Minibinder mutations against a Paenibacillus HPr domain-containing protein

The target is an HPr domain-containing protein from Paenibacillus.

Target sequence: MQRTTQIGWEISKTANQFKSSCVLKFGTVAVDAKSILSVFVTLADQQQYELYVIGPDAEEAKRAMSDLFARYDLSYVIK

Starting binder sequence: SNETPREQYERKDRESYPLFLELDRLEEAFSAARRAGSPEAPRIRRQLARLRRRIIRLLRGVDPTDPPIQAAIARLRAANEADAQ

Co-folded model of the target and the binder:
């Protein structure tokens, strides 16, 4: 739980730094990464994420989110 | 005025932000206090347990029948149980 809370907080905080839309998808579930409530509810025990970033600062957002996922050794694919 | 389900969720998300910020901070503080053998650890644990129960109530207010929400509630309860060991 503690690691999950920290990871969820970091994801939402990071996504909120950017104007771009940031969506996390796993299976058929998609959540707005800017929503800490959504991230907290869905993040635990997930093994692989698809990260969708669209917007004016998408390249910066993708880099920041990619660095974050790598730091926590999360399995992901940038779309 | 009437609040749509989407508007309600957005409001609860905003209301939850300071709670999750505090949860992150208290979890770190408790972990550090336990590692150090601090006499503050029991007090921090009680603060943490109260905060998790408040978050549980917020989650139940969102949608108590939603399986991801049910799982999140179970995780928070399990964390309180684990900390009490």
């Amino acid at each position: 739980m503690q690691r999950t809370t920290q990871i969820g907080w970091e994801i939402s905080k990071t996504a909120n730094q950017f104007k771009s839309s940031c969506v996390l998808k796993f299976g058929t579930v998609a959540v707005d990464a800017k929503s800490i409530l959504s991230v907290f509810v869905t993040l635990a025990d997930q093994q692989q994420y698809e990260l969708y970033v669209i917007g004016p600062d998408a390249e910066e957002a993708k880099r920041a989110m990619s660095d974050l996922f790598a730091r926590y050794d999360l399995s992901y694919v940038i779309k | 005025s009437n609040e749509t389900p989407r508007e309600q969720y957005e409001r609860k998300d905003r209301e939850s932000y300071p709670l999750f910020l505090e949860l992150d901070r208290l979890e770190e503080a408790f972990s550090a206090a336990r590692r150090a053998g601090s006499p503050e650890a029991p007090r921090i644990r009680r603060q943490l347990a109260r905060l998790r129960r408040r978050i549980i109530r917020l989650l139940r207010g969102v949608d108590p029948t939603d399986p991801p929400i049910q799982a999140a509630i179970a995780r928070l309860r399990a964390a309180n149980e684990a900390d009490a060991q």

All structures and binding effects described here are computed predictions, not laboratory measurements.

Step 1 makes E28R in binder helix 1, where the glutamate has no stable contact with the target. The variant ranks higher and becomes the incumbent. R28 lies against target Q6 and forms a salt bridge with target E10, so a positive charge probably suits this spot better, although binder F20 loses target L37 and binder E27 loses its hydrogen bond to target T5.

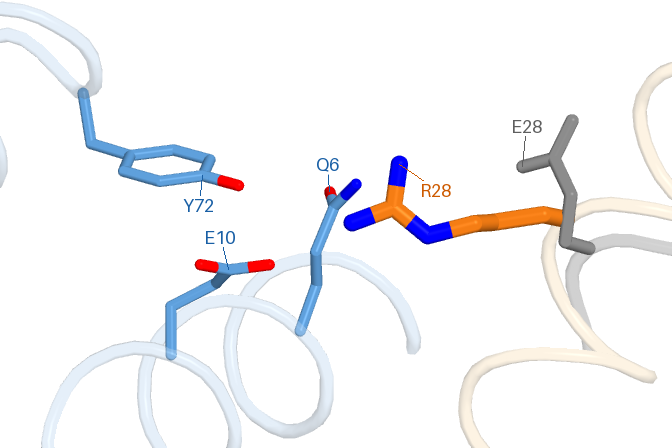
E28R, with the old side chain in gray, the new one in orange, and target Q6, E10 and Y72 in blue. Each close-up shows one of several predicted models, with close polar atoms joined by dashes; only those that persist from model to model count as bonds in the text.

Step 2 combines Y17Q, D24L and L58F. In helix 1, Y17 touches target W9 and I36 and D24 touches W9, while L58 in helix 2 grazes target L37. The calculation favors the set, and all three mutations are carried forward. Q17 keeps only W9, F58 remains marginal, and the R28 salt bridge is lost. L24 spreads across target T5, Q6 and W9. Replacing a carboxylate there with a nonpolar side chain may explain the gain, but no mutation is tested alone.

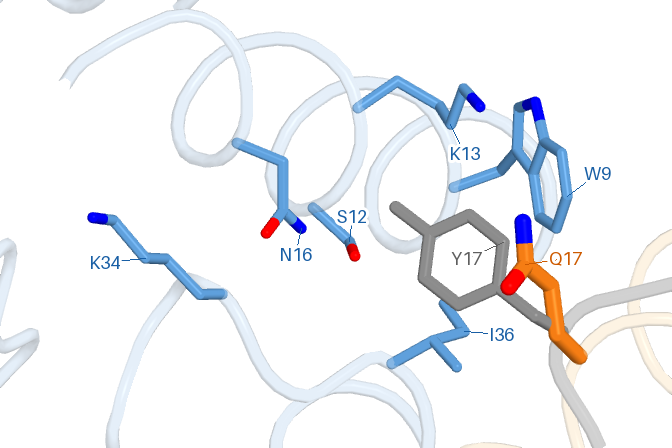
Y17Q with nearby target residues, including W9, K13 and I36.

Step 3 tries K12V at a helix 1 position that only brushes target L37. It comes out far behind in the prediction. V12 makes the same faint contact, but binder Y9 loses target L37 and S38, and binder D13 loses its hydrogen bond to the L37 backbone. Valine is a poor helix former and may unsettle these neighbors.

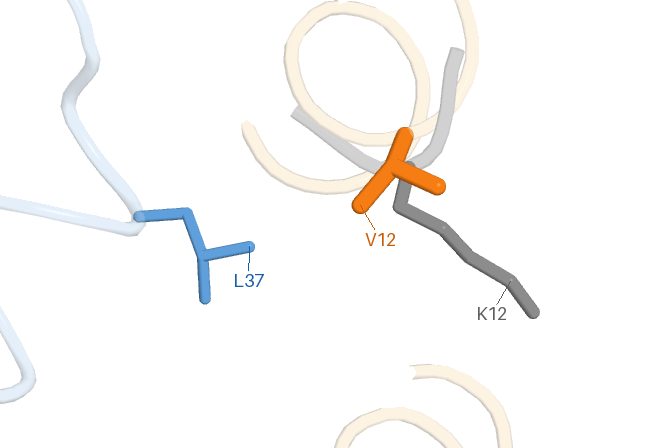
K12V beside target L37.

Step 4 introduces A79D in helix 3, where the alanine rests on target M1. The ranking is essentially unchanged, and the incumbent stays. D79 still touches M1, though binder E27 no longer does, which suggests that this position tolerates a charge without profiting from it.

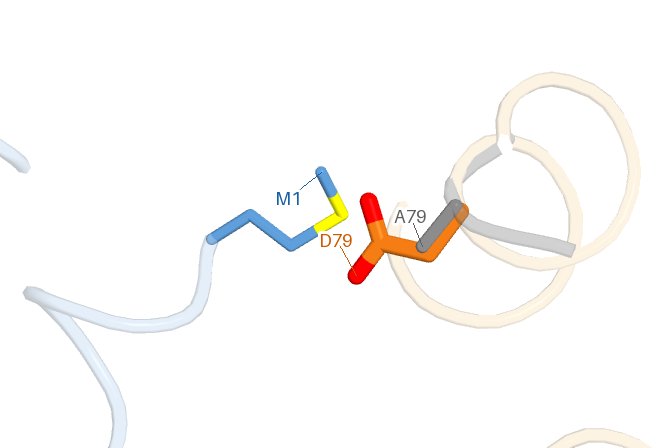
A79D beside target M1.

Step 5 makes D13N, F20I and L23D in helix 1. D13 hydrogen-bonds to target S35 and the backbone of I36 and L37, F20 covers target I36, L37 and F40, and L23 touches target T5 and F40. The variant ranks far lower, and the prediction cannot place it reliably on the target. A carboxylate beside F40 is one plausible cost, but the three effects cannot be separated.

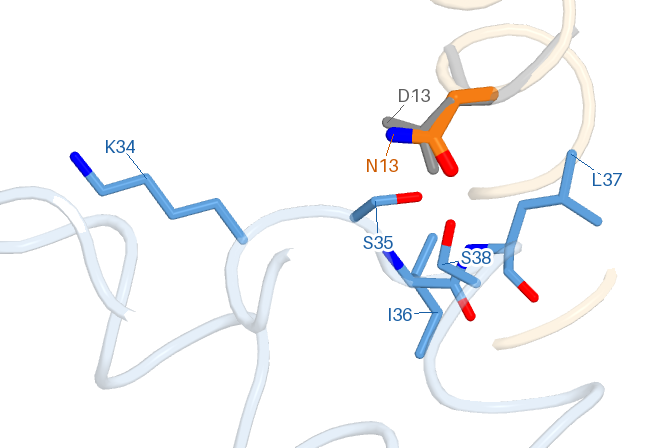
D13N, with the variant overlaid on the incumbent's pose, near target K34 through S38.

Step 6 brings together F20M, L24Y and R75Y. F20 sits on target I36, L37 and F40, L24 sits on target T5, Q6 and W9, and R75 in helix 3 hydrogen-bonds to the backbone of target F40. This combination is strongly disfavored by the calculation. No dependable binding mode emerges, perhaps because three contact points change at once.

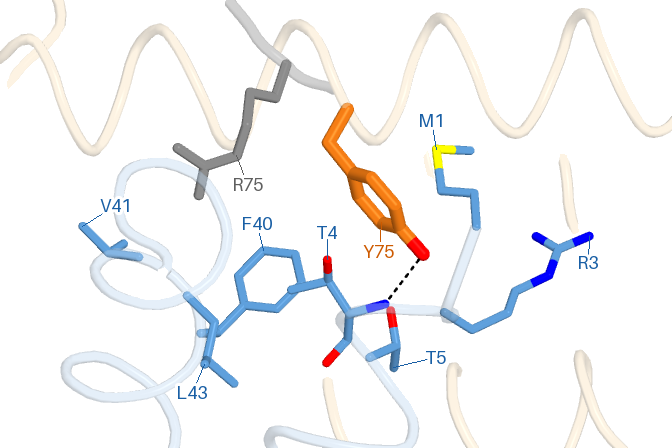
R75Y among target residues including M1, F40, V41 and L43.

Step 7 makes F20H, L24F and R75I, replacing the same two packing residues and the same hydrogen-bond donor. It ranks far below the incumbent. The binder's placement is uncertain, so new contacts cannot be read. Histidine is more polar than phenylalanine and an isoleucine side chain cannot donate a hydrogen bond, either of which could contribute.

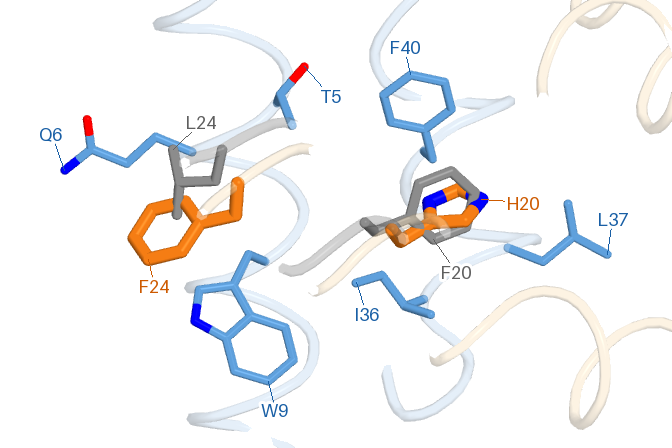
F20H and L24F with target T5, Q6, W9, I36, L37 and F40.

Step 8 tests L21W in helix 1, where the leucine leans on target W9. The two designs come out about level, and the leucine is retained. W21 touches that same tryptophan and nothing else, so the larger ring appears to add little.

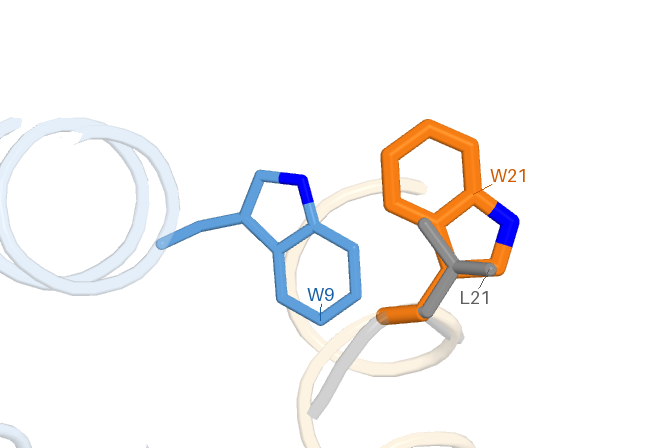
L21W beside target W9.

Step 9 combines E27M, P68L and A79L. In the incumbent, E27 of helix 1 contacts target M1, Q2 and T5 and hydrogen-bonds to T5. In helix 3, P68 touches target V41 and T42, and A79 touches target M1. The prediction puts the variant far behind. M27 keeps the packing without the hydrogen bond, L68 shifts to target V29, L79 shifts to target Q2, and binder L24 loses T5. Both the missing bond and the altered helix 3 contacts may matter.

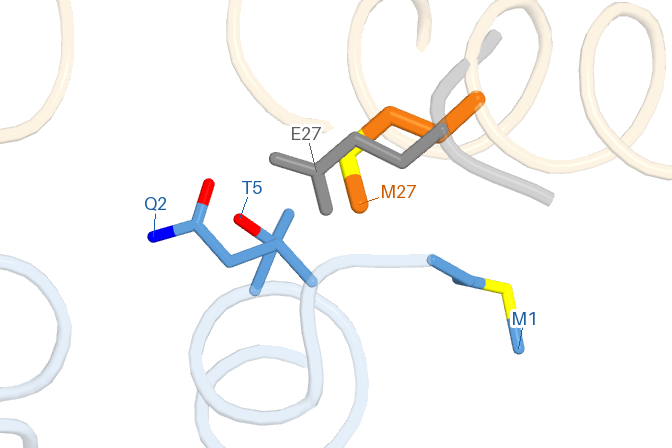
E27M with target M1, Q2 and T5.

Step 10 makes E27W, V62I and R75Y. E27 hydrogen-bonds to target T5, V62 in helix 2 touches target L37, and R75 bonds to the backbone of target F40. The calculation heavily disfavors the result and finds no convincing arrangement of the complex. Exchanging two charged hydrogen-bonding residues for bulky aromatics is a possible cause.

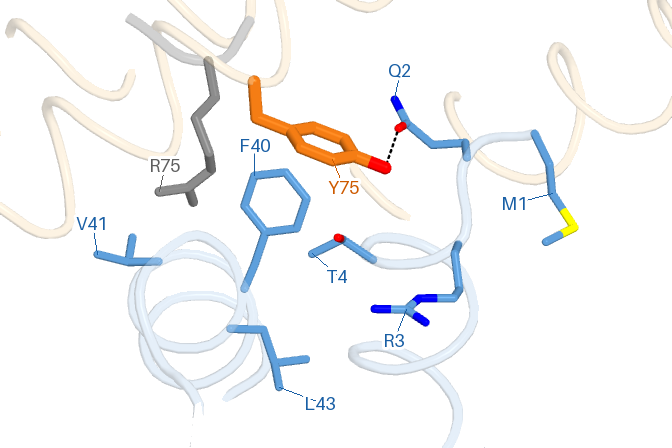
R75Y near target M1 through T4, F40, V41 and L43.

Step 11 introduces L21I, L23M, I69M and A72G. L21 touches target W9, and L23 touches target T5 and F40. In helix 3, I69 grazes target V41 while A72 sits against it. The variant ranks lower. I21 and M23 keep their partners and M69 reaches target L37 and V41, but G72 makes only faint contact and binder V62 loses L37. Glycine may cost both packing and helix stability, though its effect is not isolated.

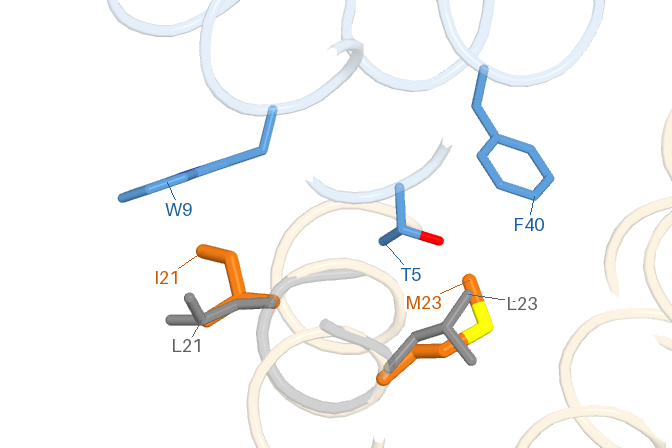
L23M and L21I with target T5, W9 and F40.

Step 12 takes E27M alone, replacing the glutamate that contacts target M1, Q2 and T5. It comes out far behind in the prediction. M27 retains M1 and Q2 but loses both its packing and its hydrogen bond with T5, while binder L23 loses T5 and binder A79 loses M1. The polar end of the glutamate seems important here, and this mutation could account for much of the step 9 result.

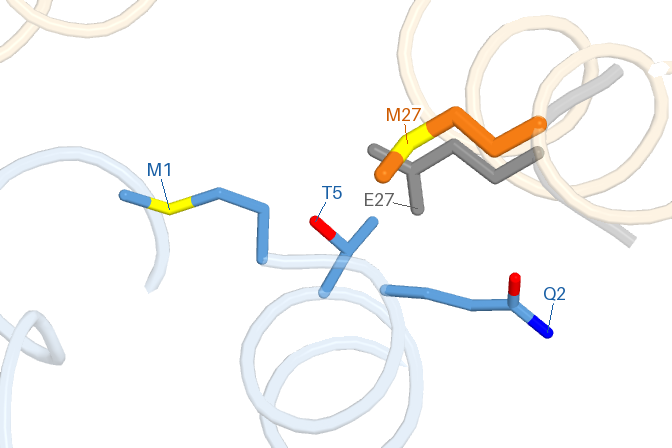
E27M as a single mutation, beside target M1, Q2 and T5.

Step 13 combines Y9A, Q17H, G61A and R77E. Binder Y9 in helix 1 touches target L37 and hydrogen-bonds to target S38, and Q17 touches target W9. G61 in helix 2 and R77 in helix 3 have no lasting target contact. The set is disfavored by the calculation. H17 keeps W9, but A9 has no stable partner and binder D13 stops packing against L37. Removing the tyrosine's contacts without a substitute at that position is a likely contributor.

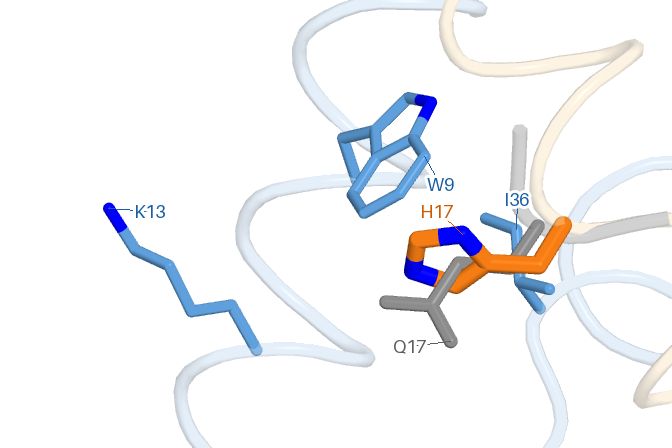
Q17H with target W9, K13 and I36.

Step 14 makes D13N, S16F, P68R and R75A. D13 bonds to target S35 and the backbone of I36 and L37, and S16 in helix 1 skims those last two residues. P68 touches target V41 and T42, and R75 bonds to the target F40 backbone. The variant ranks far lower. N13 preserves the aspartate's contacts and F16 covers target I36, L37 and F40, but R68 moves to target V29 and A75 only brushes target M1. The lost helix 3 contacts or the missing charge at position 13 may be responsible.

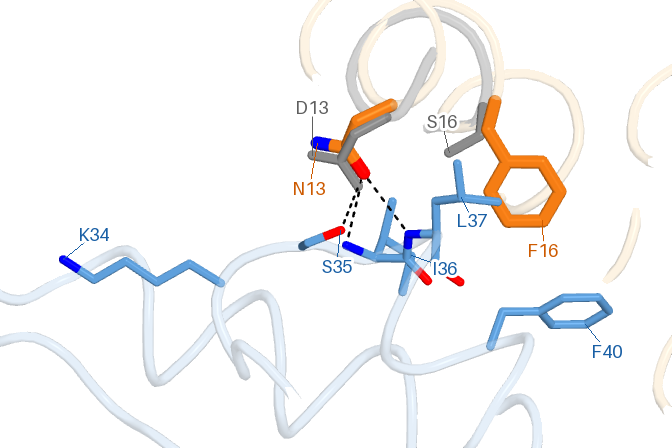
D13N and S16F with target K34, S35, I36, L37 and F40.

Step 15 tries D13T alone, at the aspartate that bonds to target S35 and the backbone of I36 and L37. The calculation strongly disfavors it. T13 holds on to S35 but loses both backbone bonds, and binder P68 loses target V41. Aspartate probably caps the exposed amides at the start of this target helix, a role that a short, neutral threonine fills poorly.

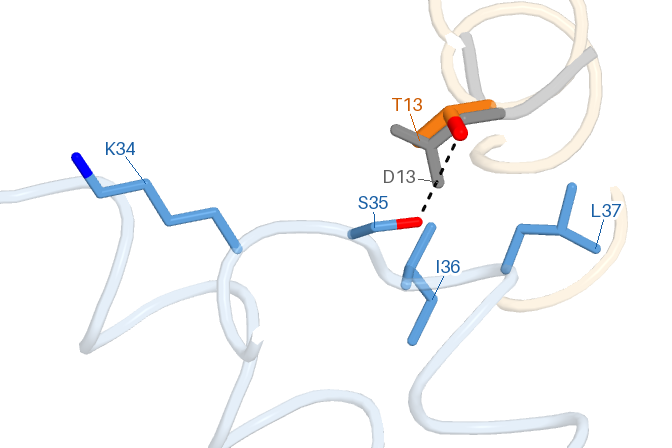
D13T with target K34 through L37.

Step 16 introduces S16D, where the serine lightly touches target I36 and L37. The variant falls far behind in the prediction, with no trustworthy bound structure. A likely reason is that the new carboxylate would face nonpolar side chains while sitting close to the like-charged binder D13.

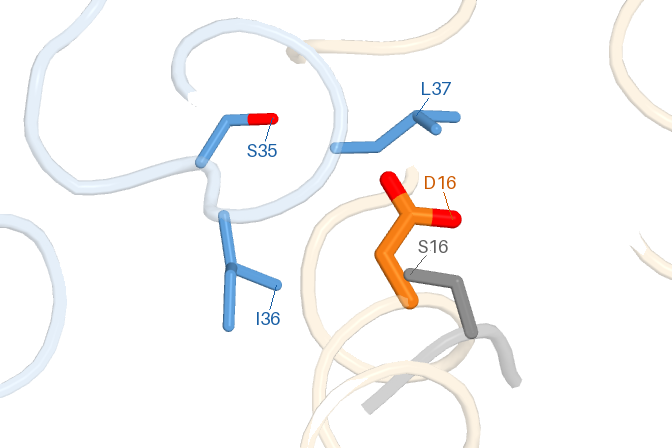
S16D beside target S35, I36 and L37.

Step 17 combines Y9K, S16F, F20V and P68H. Y9 contacts target L37 and S38, S16 skims target I36 and L37, F20 covers those two and target F40, and P68 touches target V41 and T42. The variant comes out ahead in the prediction and becomes the incumbent. K9 forms a salt bridge with target D32, F16 takes over the I36, L37 and F40 patch, and V20 keeps only I36. H68 retains the proline's partners, binder R75 moves its hydrogen bond to the target V41 backbone, and binder L24 loses target W9. The new charge pair and the relocated aromatic ring are plausible reasons, but none of the four mutations can be credited individually.

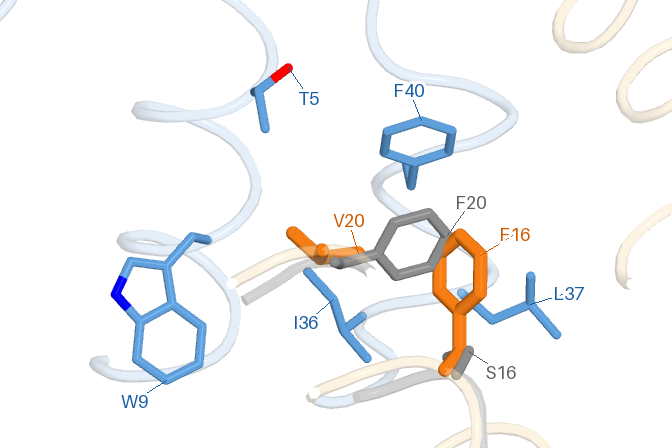
F20V and S16F with target T5, W9, I36, L37 and F40.

The step 17 design is the best overall and ranks far higher than the start, with a confidently predicted interface. It carries Y9K, S16F, Y17Q, F20V, D24L, E28R, L58F and P68H.

Final binder sequence: SNETPREQKERKDREFQPLVLELLRLERAFSAARRAGSPEAPRIRRQLARLRRRIIRFLRGVDPTDPHIQAAIARLRAANEADAQ

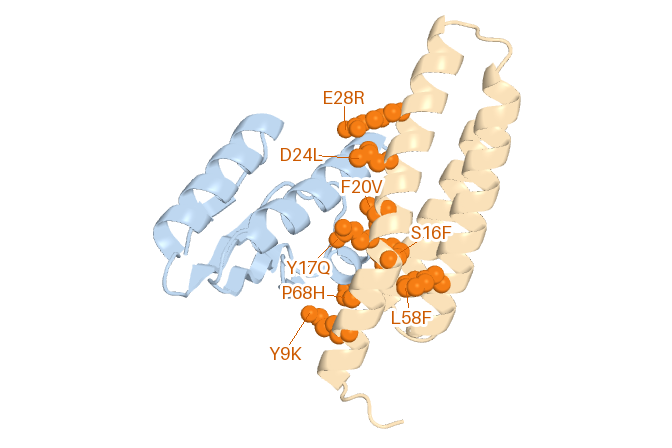
The final complex, with the target in pale blue, the binder in pale orange, and side chains that differ from the start as orange spheres.

The predictions favor a binder whose helix 1 places nonpolar side chains between two acidic anchors. D13 bonds to target S35 and the adjoining backbone, E27 bonds to target T5, and a single substitution at either is enough to rank far lower. Between them, the favored designs cover target I36, L37 and F40 with a phenylalanine, from position 20 or from position 16 with a smaller residue at 20, and the best carries leucines at 23 and 24. Arginine is favored at 28, near target Q6 and E10, and lysine at 9 pairs with target D32, although it is tested only in combination. Helix 3 supports the interface through packing around target F40, V41 and T42 from positions 68, 69, 72 and 76, and through a hydrogen bond from R75 to the target backbone.

The calculations argue against valine at 12, threonine at 13, aspartate at 16 and methionine at 27. Every variant lacking R75 also ranks far lower, though always alongside other mutations. Tryptophan at 21 and aspartate at 79 bring no predicted benefit.